# Nanobody substitutions at the surface of aconitate isomerase

The binder, a nanobody, covers a patch of bacterial aconitate isomerase where strands, loops and helices meet, mixing exposed backbone with hydrophobic and charged side chains. All structures and binding outcomes here are computed predictions, with no measurements behind them.

Target sequence: MKMLLRSVRLVIWSMAFLALTSLASAAEINVVSSGGFAAAYKALAPEFEKATGNTLKSAWGPSMGDTHNAIPQRLERGEPIDVVIMVGNSLDKLVKEGKVDPSSTVLLARSKIALAVRAGAPAPDIATVDALKQTMLKAKSIAYSDSASGTYIAKVMIPKLGLADALKDKARMIPAEPVGKVVARGEAEIGFQQLSELKPVEGILIVGLIPDAVQEVTLFSAGVVKGAKNPEGAKALLKYLASPQSAKVIDDTGLEAANH

Starting nanobody: QVQLQESGGGLVQAGGSLRLSCAASGTLDSTYIMGWYRQAPGKERELVAGIRSNGRTVYADSVKGRFTISRDNAKNTVYLQMNSLKPEDTAVYYCAVQDLLIRRGRPLPFYWGQGTQVTVSS

Structure prediction before any mutation:
Amino acid sequence: MKMLLRSVRLVIWSMAFLALTSLASAAEINVVSSGGFAAAYKALAPEFEKATGNTLKSAWGPSMGDTHNAIPQRLERGEPIDVVIMVGNSLDKLVKEGKVDPSSTVLLARSKIALAVRAGAPAPDIATVDALKQTMLKAKSIAYSDSASGTYIAKVMIPKLGLADALKDKARMIPAEPVGKVVARGEAEIGFQQLSELKPVEGILIVGLIPDAVQEVTLFSAGVVKGAKNPEGAKALLKYLASPQSAKVIDDTGLEAANH
Amino acid sequence: QVQLQESGGGLVQAGGSLRLSCAASGTLDSTYIMGWYRQAPGKERELVAGIRSNGRTVYADSVKGRFTISRDNAKNTVYLQMNSLKPEDTAVYYCAVQDLLIRRGRPLPFYWGQGTQVTVSS
Repeated sequence: MKMLLRSVRLVIWSMAFLALTSLASAAEINVVSSGGFAAAYKALAPEFEKATGNTLKSAWGPSMGDTHNAIPQRLERGEPIDVVIMVGNSLDKLVKEGKVDPSSTVLLARSKIALAVRAGAPAPDIATVDALKQTMLKAKSIAYSDSASGTYIAKVMIPKLGLADALKDKARMIPAEPVGKVVARGEAEIGFQQLSELKPVEGILIVGLIPDAVQEVTLFSAGVVKGAKNPEGAKALLKYLASPQSAKVIDDTGLEAANH
Repeated sequence: QVQLQESGGGLVQAGGSLRLSCAASGTLDSTYIMGWYRQAPGKERELVAGIRSNGRTVYADSVKGRFTISRDNAKNTVYLQMNSLKPEDTAVYYCAVQDLLIRRGRPLPFYWGQGTQVTVSS
């Protein structure tokens, strides 16, 4: 009876020790990404999980603003997040606020604004600034995003081209929905968004990038959240996303990878 | 550099059929869409049909139900089956490839074939 009780206690201690070591080796990484990098992230995530054994718990939200799913709002209410992937200027703000580790930040990609039409519609000329201007004047309706690309189109490009009055009744922001879906349904004749957000949409034709002289390059960067529950997994993910081996996948989603 | 070679154009009676082929050579690292545009005299070039690498297709409204685009990935070749041809389908048909690689420059590259004439007599 004494030897049996001693053996049972040794097994219980060994099982408790193994359970403690299992808890210490948490493999889960909580990630929130903005929409412009979402296609690249989704394409890269499975290989990272397979190669490392980590599990990615992914959520989506804009880089800025006050909506419930916005990255700053998630951090403000204390959601368990290890990695944020977002527009670089918004990431810099979170670093300054002490919410993201400044030593962890990395540039992942550059992004440019493109124009799309409904599949089956004539493709307009946008090769020059003047051609783009005429295309916008002739269009019956114009859609732009509720995010960084749309803010630039509405508040910078349209006024710079002298088109504010001409477009005020036919250019509109599309809330909470991909611009390409609105264009695909024929609810806007032309639409502007990041190329990477237009490419996944069915029923459209991407005409091309807007000309460099009126273009806005958006940077997508990532960082480790201060207080991350899995900081080592987060750093491994950032290293993978920023690596040259990820570059072709990132490029293929309509971004320009930072490292090749 | 991408080079595109069209074939299969010609003269056909209204109601007839033609099949266009476009073979691509050179580097096709990241194709968004490969397909066909057409240009009639005095008119602007217009999309006829396109196929994405995942097989999803787009068609001009004027050709839906009459034309079918397909791709042989092993041959880097797209085909346009044109049925129930009408005189208004008369045009030069151009094969085109668009990639979406920002790093190659601006605007997004479009590669064009030399064109093949399709003439539909009444």

Numbering runs sequentially along each chain, without an antibody scheme. Residues are the binder's unless marked as the target's. Each mutant is made from and compared with the current lead, initially the starting design.

## R103Y

Problem: R103 in CDR3 forms a salt bridge with target D251 and touches target E256 and H260. Any predicted binding benefit from R103Y?

Solution: None. It is a large predicted liability, with no reliable pose. Tyrosine probably suits this acidic patch less well than a flexible, positive arginine.

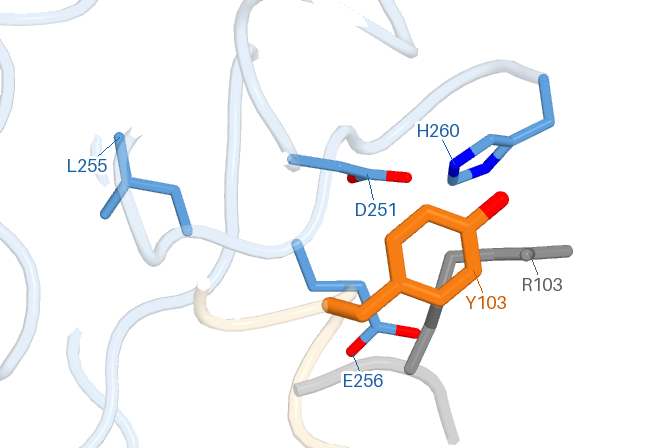
R103Y laid onto the earlier pose near target D251, E256 and H260, with the old side chain gray, the new orange and target residues blue. Only one of the repeated predictions is pictured each time, with dashes for its possible hydrogen bonds; the text counts only contacts that most of the models share.

## Y32S

Problem: Y32 in CDR1 rests against target K199 and I206. How does Y32S affect recognition?

Solution: Predicted recognition suffers. Serine makes no lasting contact, and L100 loses target L195 and I206. The ring may help support this hydrophobic packing.

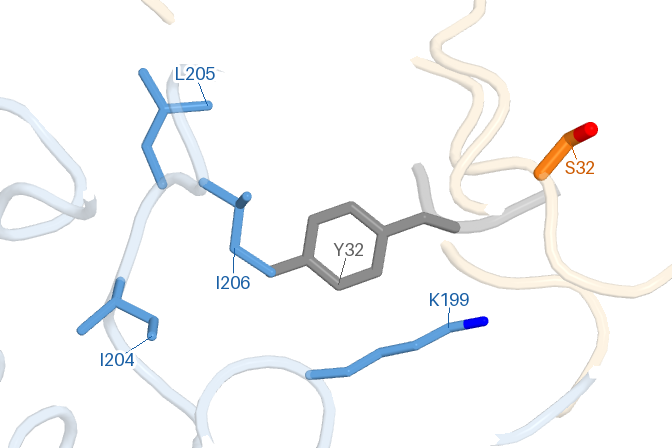
Y32S with target K199 and I206.

## P109R

Problem: P109 in CDR3 has no stable target contact. Is P109R tolerated without loss of predicted affinity?

Solution: Yes, predicted affinity even improves, and P109R joins the current lead. Arginine makes no stable contact either, and R103 loses its salt bridge and packing, so the contacts do not explain the gain.

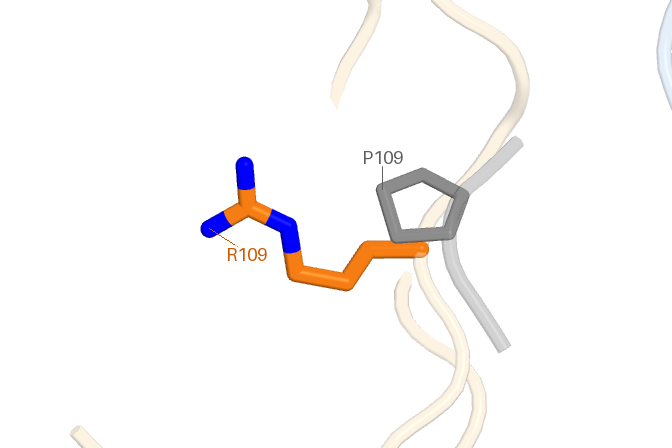
P109R, with no target residue close enough to draw.

## T31S

Problem: T31 in CDR1 makes no consistent target contact. Explain what T31S does to binding.

Solution: It enhances predicted binding and is kept. S31 hydrogen-bonds to target K199, and the pose shifts, bringing framework Y37 and E44 against target L205 and P122. Removing threonine's methyl group may let the hydroxyl approach the lysine.

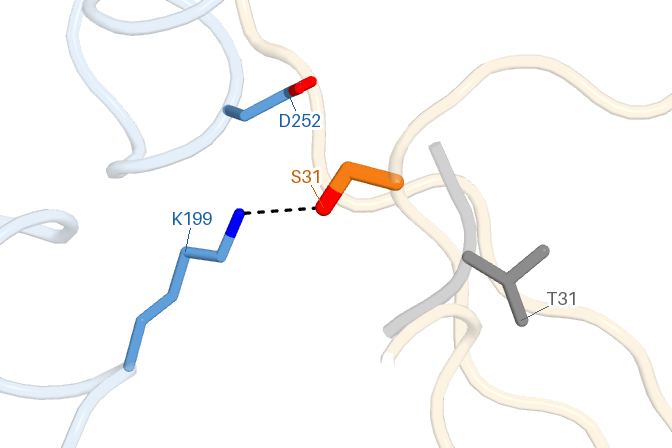
T31S with target K199 and D252.

## F110W

Problem: F110 in CDR3 grazes target L205, I206 and V207. With F110W, does the binder hold on any differently?

Solution: Yes, its predicted hold is far weaker. Tryptophan only brushes target I206 and V207, while S31 loses target K199 and Y37 loses target L205. The larger ring may disturb the binder's seating.

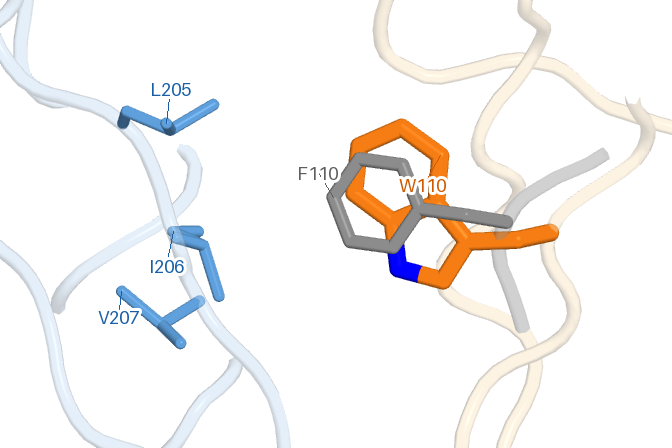
F110W with target L205, I206 and V207.

## L108S

Problem: L108 in CDR3 lies against target L195, G208 and L209. Does L108S strengthen binding?

Solution: No, predicted binding is much weaker, and no convincing pose emerges. Small, polar serine probably cannot cover this hydrophobic patch.

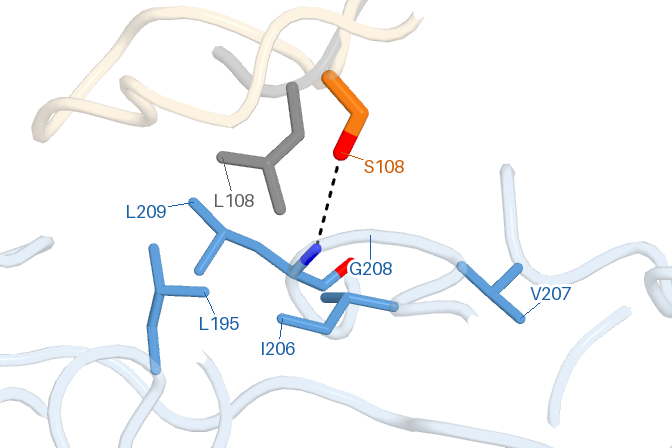
L108S with target L195, G208 and L209.

## R52Y/Q98M

Problem: R52 in CDR2 touches target K199 and hydrogen-bonds to its backbone. Q98 in CDR3 hydrogen-bonds to the backbone of target I206. Any binding benefit from R52Y/Q98M?

Solution: None. The pair is a large predicted liability and leaves the pose uncertain. Methionine cannot replace glutamine's hydrogen bonding, but this mutant cannot separate the two substitutions.

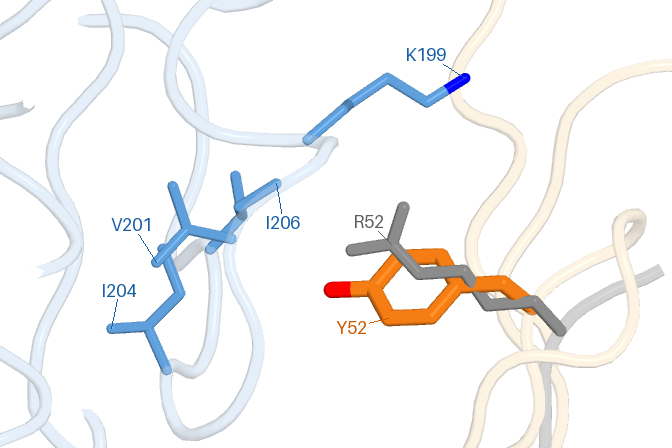
R52Y with target K199, V201, I204 and I206.

## R52Y/P107T

Problem: R52 contacts target K199, and P107 in CDR3 sits against target L209. What does R52Y/P107T do to recognition?

Solution: Predicted recognition improves, and both substitutions enter the current lead. Y52 only skims target K199 and I204, T107 skims target L209, and several hydrogen bonds disappear. The contacts offer no explanation, and neither substitution alone can be credited. Since Y52 is acceptable here, Q98M becomes the likelier cause of the previous loss, though P107T could be compensating.

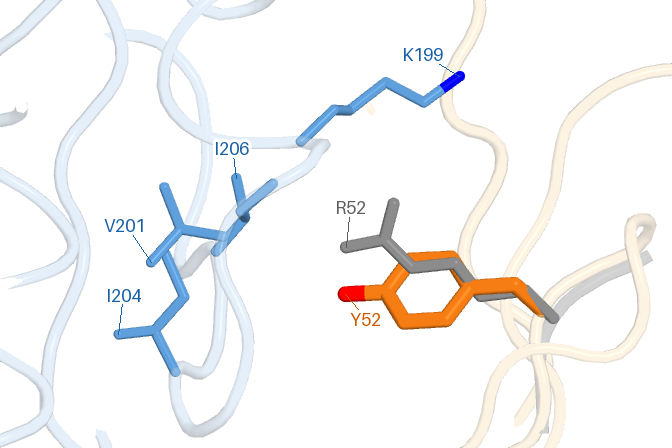
R52Y with target K199, V201, I204 and I206.

## V58G/I102V

Problem: V58 in CDR2 touches target G203, while I102 in CDR3 nestles among target K112, L209 and G254 to E256. Is V58G/I102V tolerated without loss of affinity?

Solution: No, predicted affinity falls sharply, with no dependable pose. Both substitutions remove hydrophobic bulk, and either or both could be responsible.

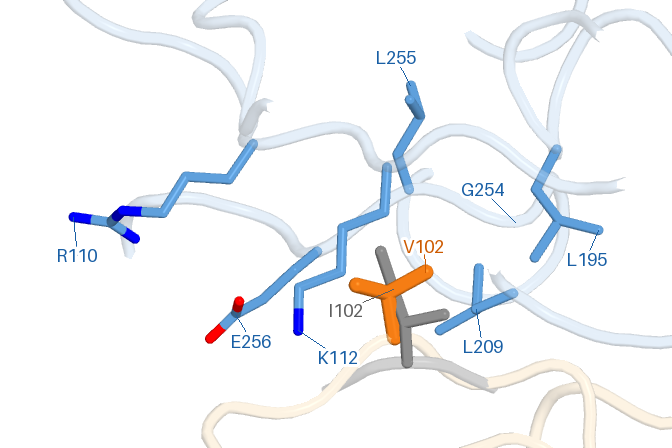
I102V with target K112, L209, G254, L255 and E256.

## R103E/R104L

Problem: In the current lead, R103 forms a salt bridge with target D251, and the backbone of R104, also in CDR3, hydrogen-bonds to target E256. Explain what R103E/R104L does to binding.

Solution: It severely impairs predicted binding, and the binder finds no clear placement. Losing two positive charges and adding a negative one beside target acids is a plausible cause, although neither substitution is isolated.

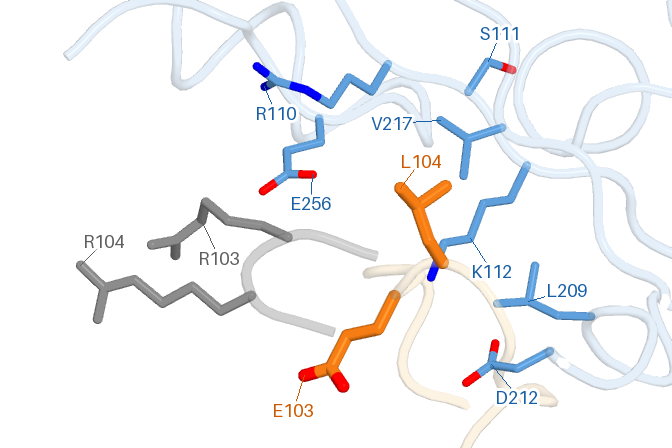
R103E/R104L laid onto the earlier pose near target R110, K112, D212 and E256.

## R56Y

Problem: R56 in CDR2 hydrogen-bonds to the backbone of target K199 and leans on target P200. Does R56Y change the binder's hold?

Solution: Yes, the predicted hold loosens greatly. Tyrosine lies against target E202 instead, and framework contacts with target L205, P122 and A123 vanish. Arginine's reach and hydrogen-bond donors may help set the binder's angle.

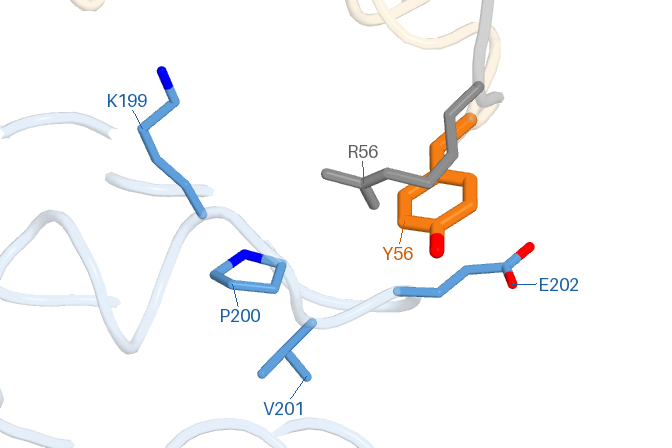
R56Y with target K199, P200 and E202.

## Y52P

Problem: Y52 lightly touches target K199 and I204. Does Y52P strengthen binding?

Solution: No, predicted binding weakens greatly. Proline has no lasting contact, and S30 and S31 lose their hydrogen bonds to target D252 and K199. Unlike arginine or tyrosine, proline restricts the backbone and may distort CDR2.

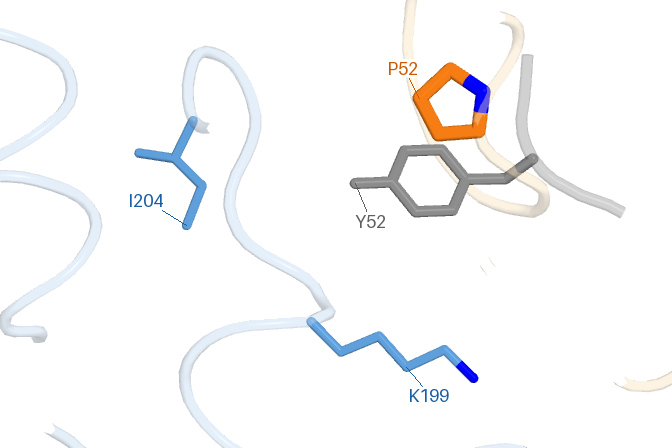
Y52P with target K199 and I204.

## L101I/F110W

Problem: L101 in CDR3 rests on target D251, and F110 grazes target L205 to V207. Any binding benefit from L101I/F110W?

Solution: None. This is a large predicted liability. I101 retains the contact, and W110 meets target L205 and hydrogen-bonds to the backbone of target V207. However, framework R45 to L47 lose contacts with target G120 and A123. Tryptophan may again unseat the binder, while the effect of L101I alone is unknown.

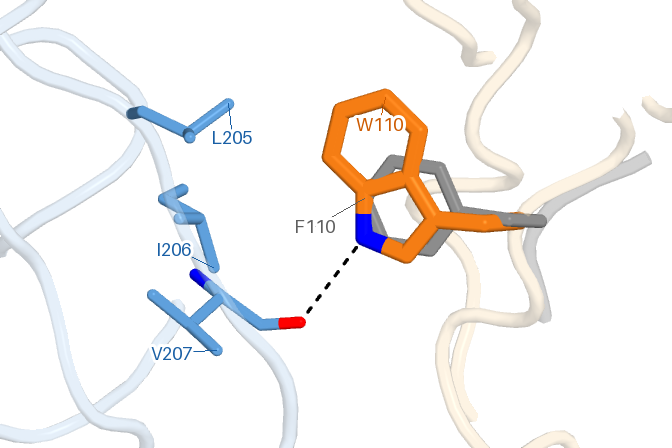
F110W with target L205, I206 and V207.

## I33L

Problem: I33 in CDR1 has no regular target contact. How does I33L affect recognition?

Solution: Predicted recognition is essentially the same, and the current lead stands. Leucine just reaches target L205, and R103 gains a hydrogen bond to target H260. Such a conservative exchange probably alters little.

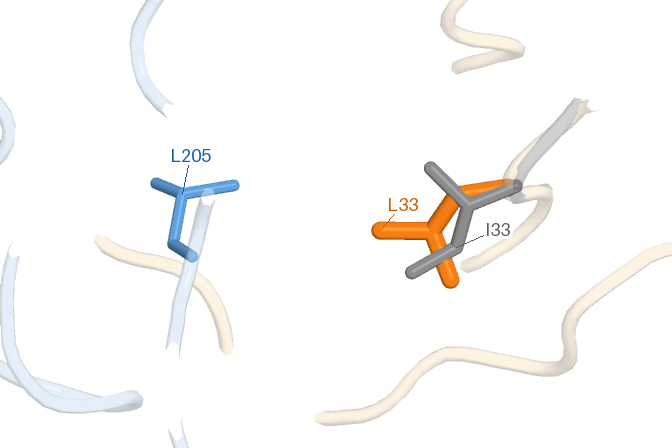
I33L with target L205.

## The final design

The best design carries T31S/R52Y/P107T/P109R. It is predicted to bind far better than the start, with a confidently modelled interface.

Final nanobody: QVQLQESGGGLVQAGGSLRLSCAASGTLDSSYIMGWYRQAPGKERELVAGIYSNGRTVYADSVKGRFTISRDNAKNTVYLQMNSLKPEDTAVYYCAVQDLLIRRGRTLRFYWGQGTQVTVSS

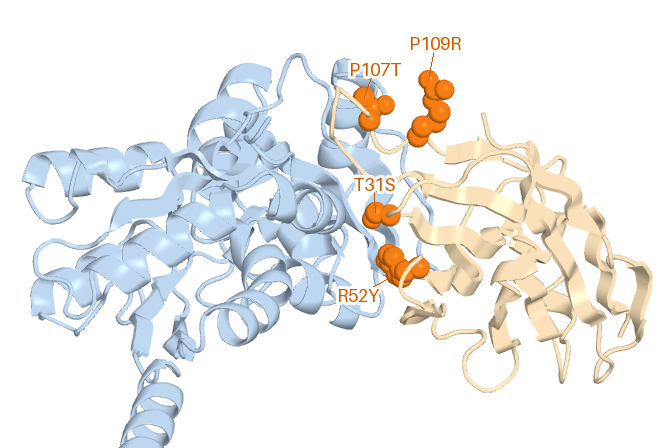
The final complex, with the target pale blue, the binder pale orange and side chains that differ from the start as orange spheres.

## What this target wants

The predictions favor hydrophobic CDR3 side chains: L108 against target L195 and L209 and, less certainly, I102 beside target L255. They favor arginine at 103 near target D251, and hydrogen-bonding side chains at the target's exposed backbone: R56 at target K199 and probably Q98 at target I206.

In CDR1, they favor a small hydroxyl at 31 for target K199, and tyrosine over serine at 32. The framework matters too, with Y37 on target L205 and E44 to L47 along target G120 to A123. Arginine at 109 and the Y52/T107 pair are favored for unclear reasons.

The predictions argue against serine at 108, tyrosine at 56 or 103, proline at 52, tryptophan at 110, shrinking 58 and 102 together, and stripping positive charge from 103 and 104.